# Design review: a minibinder for an adenine-specific DNA methyltransferase

The starting design was a helical minibinder of 63 residues, seated against a bacterial site-specific DNA-methyltransferase (adenine-specific), or possibly one domain of it. All structures and binding effects here were computed, not measured.

Target sequence: MADIYYRPDKFTQDMVAQMQGNIKTDRSPEDLLFQVLLDWGVDLTLPVGRETIKGNEVFFVDGNALAACFAKNGEVTEDFCKELAKREPLRIVFRDAGFKDDSVKINIQQIFKLMSPHTEVKTI

Starting design: SLEELVRRIQRLLRAGYRDMDRVLKEAGLDEAERRAIMEAFPDYSIREVLFFIARYVREQQAQ

The binder's first helix lay along the target loop from Gly41 to Thr45, where binder Gln10 hydrogen-bonded to the backbone. Its fourth helix set Phe51 and Ala54 against target Phe34 and Leu44, and Tyr56 against target Met15, Gln18 and Met19. Hydrophobic binder residues also gathered around target Phe11. Each candidate was compared with the incumbent, the best design up to that point.

## 1. R14N/E33Q

R14N/E33Q left predicted binding level with the starting design, which stayed the incumbent. Binder Arg14 had hydrogen-bonded to the backbone of target Leu38 and Asp39, whereas the shorter Asn hardly reached the surface. Binder residue 33 moved from target Lys10 and Phe11 to Pro8. Neither original contact appeared essential.

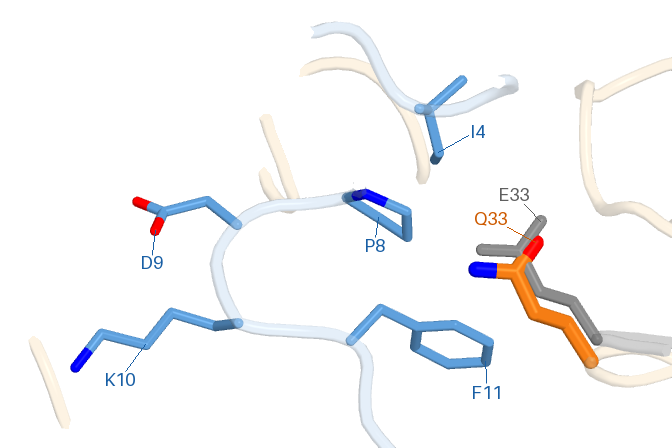
E33Q near target Pro8, Lys10 and Phe11, with the old side chain gray, the new one orange and target residues blue. Here and below, any dashes link polar atoms that lie close in one sampled model; the discussion ignores those that don't recur across predictions.

## 2. F51V/Y56V

Carrying F51V/Y56V, the binder was predicted to be weaker, and the pair was dropped. Binder Phe51 had covered target Phe34, Gln35, Leu38 and Leu44, but Val reached only Phe34. At position 56, Val lost target Met15. Reduced hydrophobic coverage was a likely cause, though the mutations' effects could not be separated.

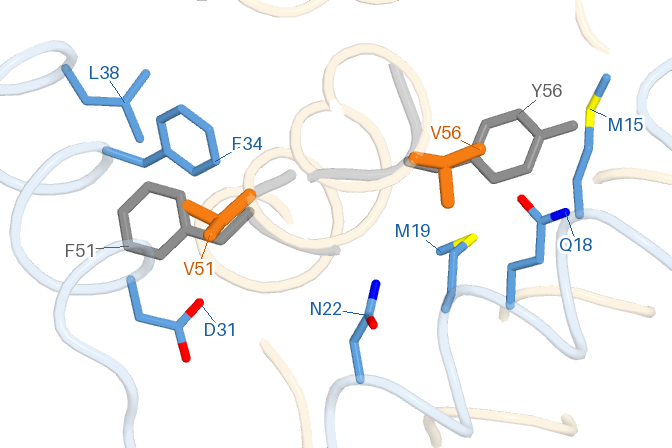
F51V/Y56V with target Met15, Gln18, Met19, Phe34 and Leu38.

## 3. Q61E

Checked in silico, Q61E looked like a wash and was not kept. Binder Gln61 had hydrogen-bonded to the backbone of target Thr45, while Glu found no lasting partner. That bond, near the binder's end, probably contributed little.

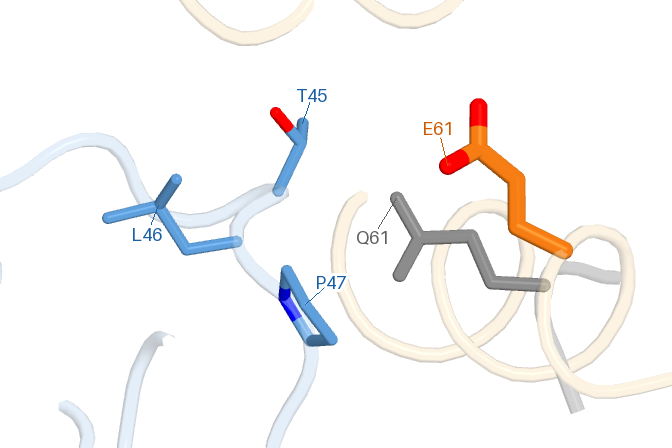
Q61E beside target Thr45, Leu46 and Pro47.

## 4. R47N/Q61T

Variant R47N/Q61T showed no real change in predicted affinity, so the incumbent stood. Binder Asn47 preserved the hydrogen bond to target Gln35 but lost arginine's packing against target Leu38. Binder Thr61 made no steady contact, again suggesting that the glutamine was dispensable.

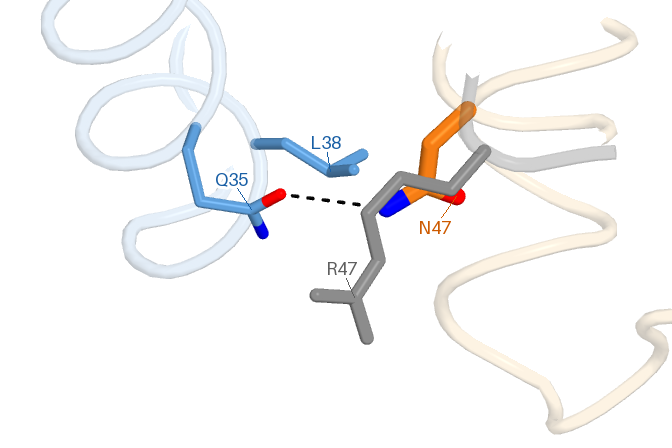
R47N with target Gln35 and Leu38.

## 5. R55V

For modelled binding, R55V was neutral and was not adopted. Binder Val55 still touched target Asn22 and Arg27 but gave up salt bridges to target Glu30 and Asp31. Removing a positive charge from beside target Arg27 may have offset that loss.

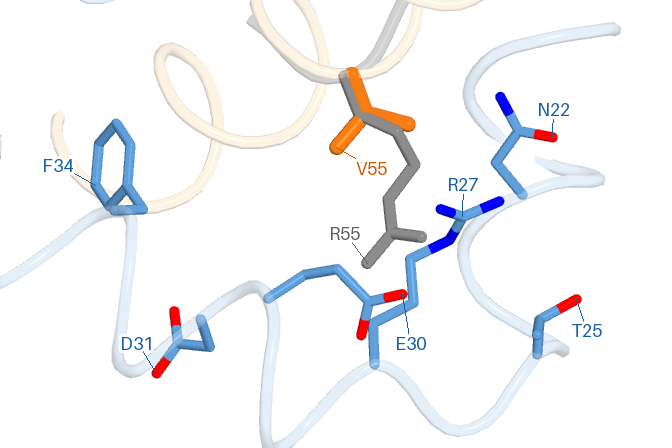
R55V among target Asn22, Arg27, Glu30 and Asp31.

## 6. Q10V/F51Y

Q10V/F51Y sent predicted binding sharply down and was rejected. The binder could not be placed reliably, so its new contacts were unknown. Valine's side chain could not have reproduced binder Gln10's hydrogen bonds to the backbone of target Val42 and Leu44, and Tyr added a hydroxyl at a largely hydrophobic contact. Either might have been responsible.

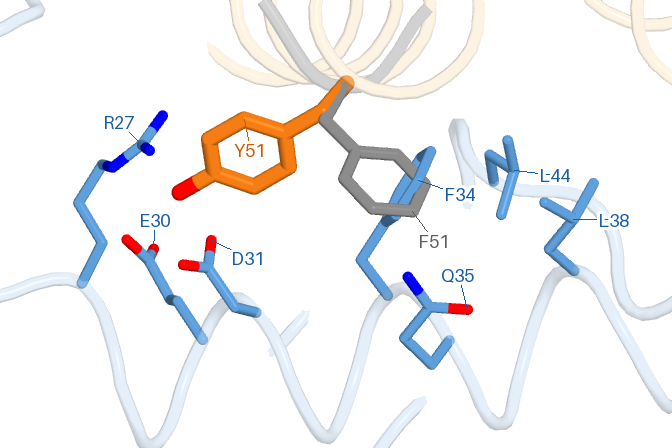
F51Y with target Phe34, Gln35, Leu38 and Leu44.

## 7. R58W

With R58W, the design was predicted to bind more strongly and became the incumbent. Binder Arg58 had formed a salt bridge with target Glu30 and touched target Val48, but sat near the like-charged target Arg50. Trp lay against all of these and target Phe59, and hydrogen-bonded to the target backbone at Val48. Broad ring packing and relief of repulsion probably outweighed the lost salt bridge.

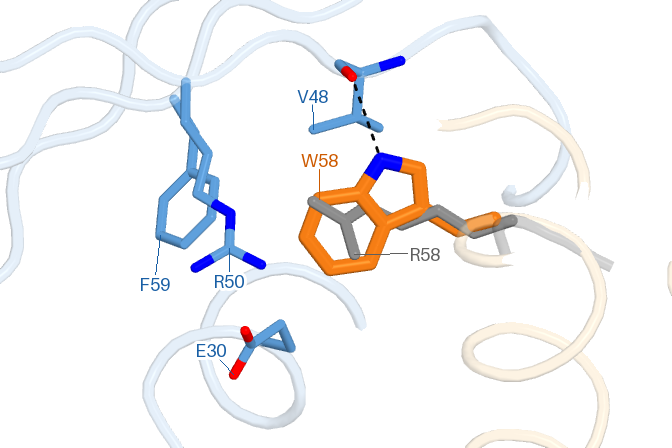
R58W with target Glu30, Val48, Arg50 and Phe59.

## 8. S1R/Y56K

Modelled on the new incumbent, S1R/Y56K looked like a downgrade and was discarded. Binder Tyr56 had by now been hydrogen-bonding to target Thr12 and Asp14 and resting against target Asp14, Met15 and Gln18. Lys retained only the Gln18 contact. Binder residue 1 hardly engaged the target in either form, making position 56 the likelier, though unproven, cause.

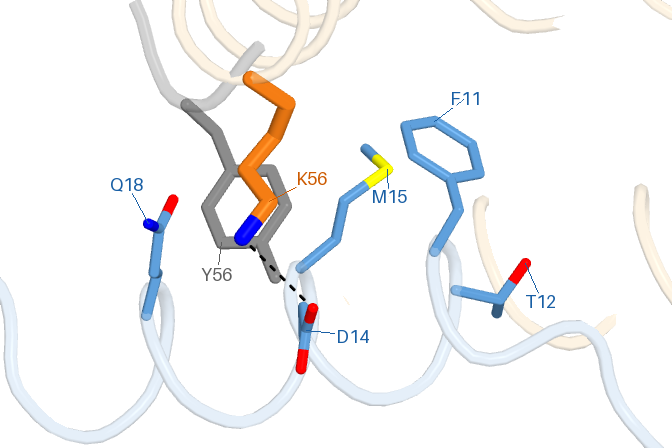
Y56K with target Thr12, Asp14, Met15 and Gln18.

## 9. A40S

The A40S candidate had about the same computed affinity and was not retained. Binder Ala40 had leaned on target Met19, while Ser only grazed target Val16 and Gln20. This small contact seemed to matter little.

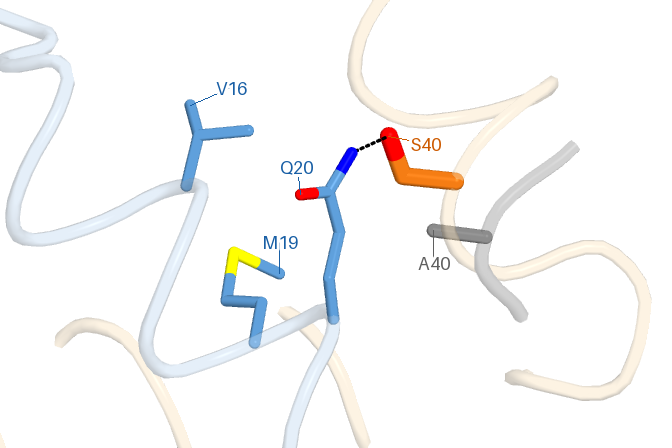
A40S near target Val16, Met19 and Gln20.

## 10. A54G

As far as predicted binding went, A54G was severely detrimental and was rejected. Binder Ala54 had placed its methyl group against target Phe34 and Leu44, and with Gly no dependable binding arrangement emerged. Glycine both removes that group and favors helices less, so lost packing and a less stable fourth helix were both plausible.

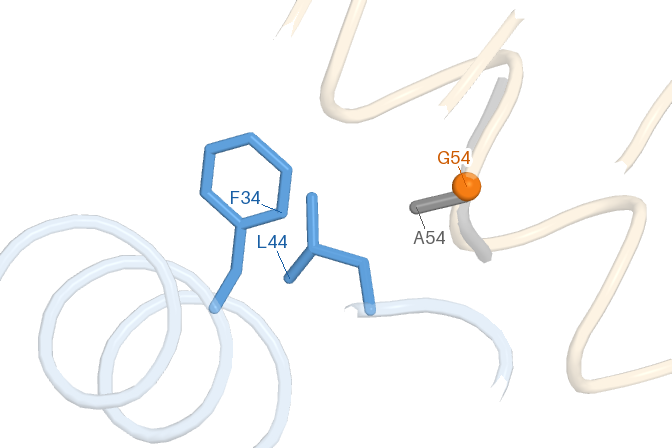
A54G with target Phe34 and Leu44.

## 11. R7L/A40R

R7L/A40R held predicted binding flat, and the incumbent remained. In a shifted pose, binder Leu7 touched target Asp43 and Thr45 without arginine's salt bridge or hydrogen bond. Binder Arg40 merely brushed target Val16, Met19 and Gln20. The polar contacts at position 7 appeared replaceable.

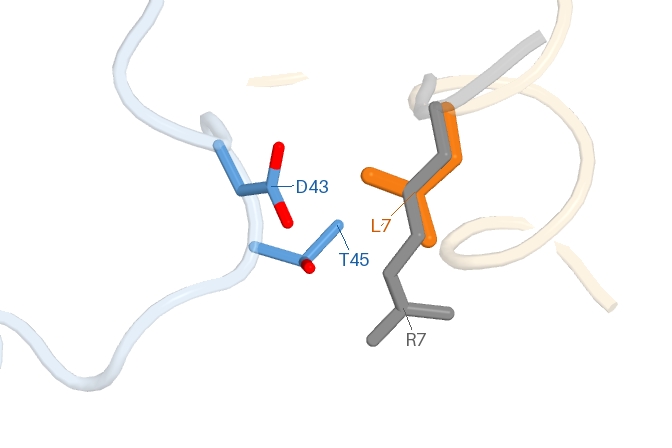
R7L beside target Asp43 and Thr45.

## 12. Y56M

Carrying Y56M, the design was expected to bind much like the incumbent, which stayed. Binder Met56 lost tyrosine's hydrogen bonds but nestled against target Phe11, Met15, Gln18 and Met19. Alongside the Val and Lys candidates, this suggested that the position needed uncharged bulk reaching target Met15 more than a hydroxyl.

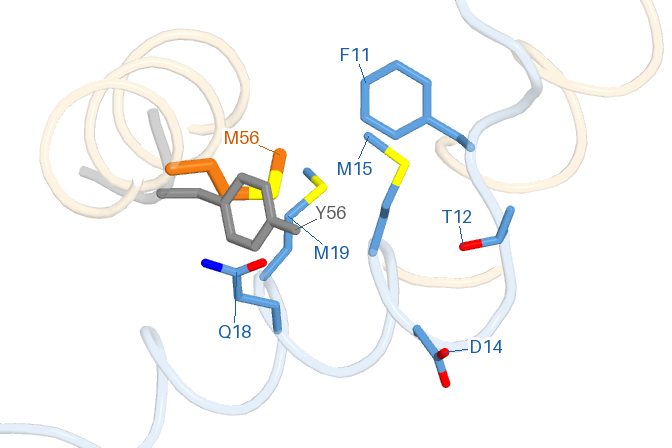
Y56M with target Phe11, Met15, Gln18 and Met19.

## 13. G28P/A36R

In silico, G28P/A36R looked like a major downgrade and was dropped. Binder Gly28 had no lasting target contact, binder Ala36 only skimmed target Met19, and neither replacement engaged the target. Yet the pose changed, and binder Val6 moved from target Leu44 and Thr45 to Phe11 and Met15. Contacts at the mutated sites did not explain this, although proline might have distorted the binder's loop.

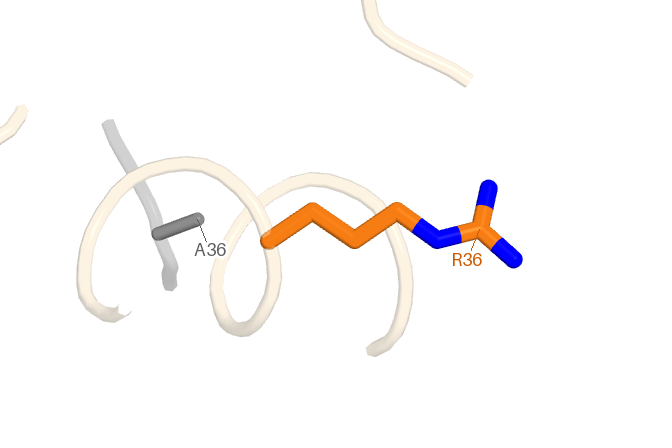
A36R with the old binder overlaid on the new pose and no target residue near enough to draw.

## 14. A36L/L50V

Variant A36L/L50V suffered a large loss in predicted affinity and was set aside. No trustworthy pose was found. Shortening binder Leu50 to Val may have removed its packing on target Leu44, or Leu may have been too bulky at position 36. Both candidates that enlarged binder Ala36 fared badly, but neither isolated it.

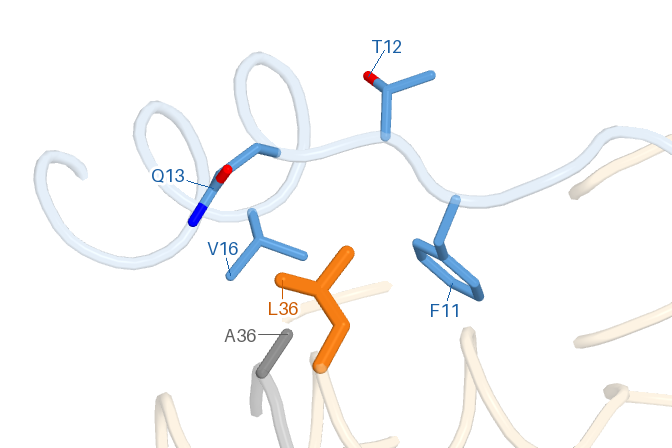
A36L with target Phe11, Thr12, Gln13 and Val16.

## 15. E48W

For computed binding, E48W was detrimental and was not kept. Binder Glu48 had no regular partner on the target, and Trp made only glancing contact with target Asp31. The binder shifted, with its Gln10 losing contact with target Leu38 and its Arg14 with target Gly41. The added bulk may have disturbed the fit while offering little packing.

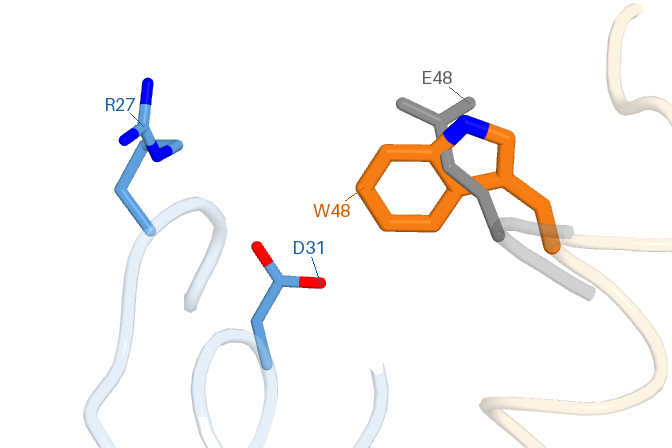
E48W near target Arg27 and Asp31.

## 16. S1Y/F51W

S1Y/F51W put predicted binding far below the incumbent's and was rejected. Binder Tyr1 gained contact with target Asp9 and Phe11. As the pose moved, binder Trp51 lay against target Glu30, Asp31 and Phe34, abandoning target Gln35, Leu38 and Leu44. The larger ring may have fitted poorly, although a cost from the tyrosine could not be excluded.

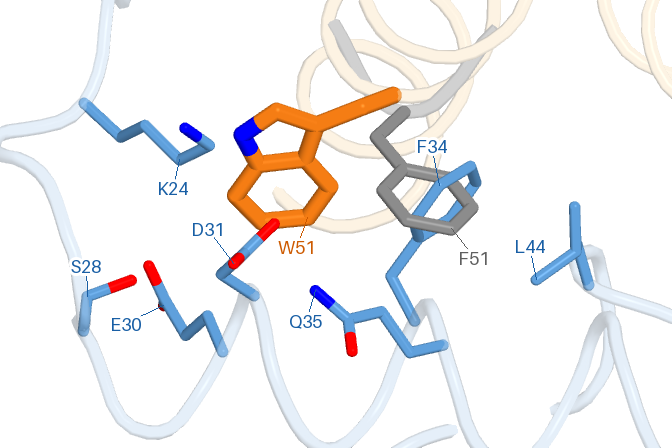
F51W with target Glu30, Asp31, Phe34, Gln35 and Leu44.

## 17. E33D/R55M

With E33D/R55M, the design was predicted to be a stronger binder and replaced the incumbent. Binder Asp33 stayed against target Lys10 but lost the salt bridge. Binder Met55 traded arginine's salt bridge to target Asp31 and contact with target Phe34 for packing on target Asn22 and Glu30. The pose also shifted, letting the backbone of binder Ala40 hydrogen-bond to target Gln20. A long, neutral side chain may have suited position 55 better than Arg or the short Val, but neither mutation was tested alone.

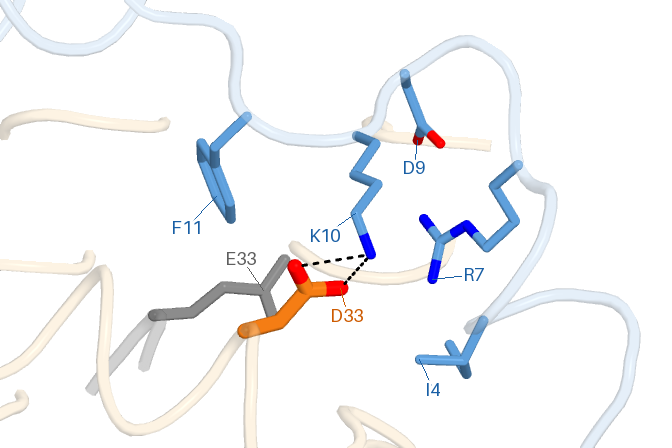
E33D near target Asp9, Lys10 and Phe11.

## The final design and what the target wants

The best design carried E33D/R55M/R58W. It was predicted to bind far better than the start, with a confidently modelled interface.

Final design: SLEELVRRIQRLLRAGYRDMDRVLKEAGLDEADRRAIMEAFPDYSIREVLFFIAMYVWEQQAQ

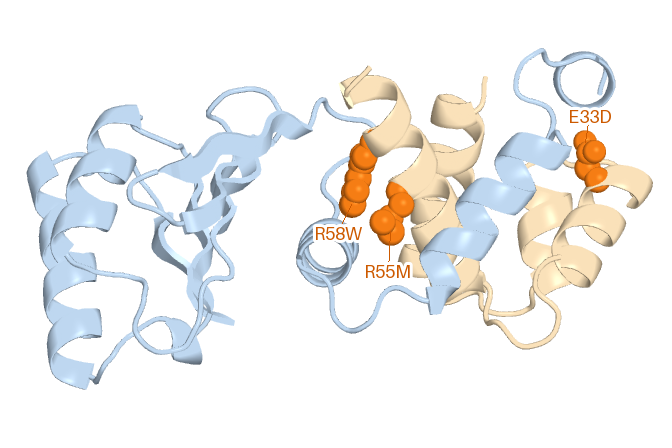
The final complex, with the target pale blue, the binder pale orange and side chains changed from the start shown as orange spheres.

The predictions favored a hydrophobic fourth helix over target Phe34 and Leu44. The clearest evidence supported Ala at binder position 54 and Trp at 58, whose ring finally lay against target Leu33, Phe34 and Val48. Position 56 accepted Tyr or Met against target Met15 and Met19. Paired mutations gave less certain support for binder Leu50, Phe51 and the Asp33/Met55 combination, and for binder Gln10 as a hydrogen-bond partner of the target loop's backbone.

Binder positions 7, 14, 40, 47 and 61 tolerated the substitutions tried, and several salt bridges appeared expendable. The predictions argued against Gly at binder position 54 and Trp at 48. More tentatively, they also disfavored replacing Phe at 51, Val at 10 or 50, Val or Lys at 56, Pro at 28 and larger side chains at 36.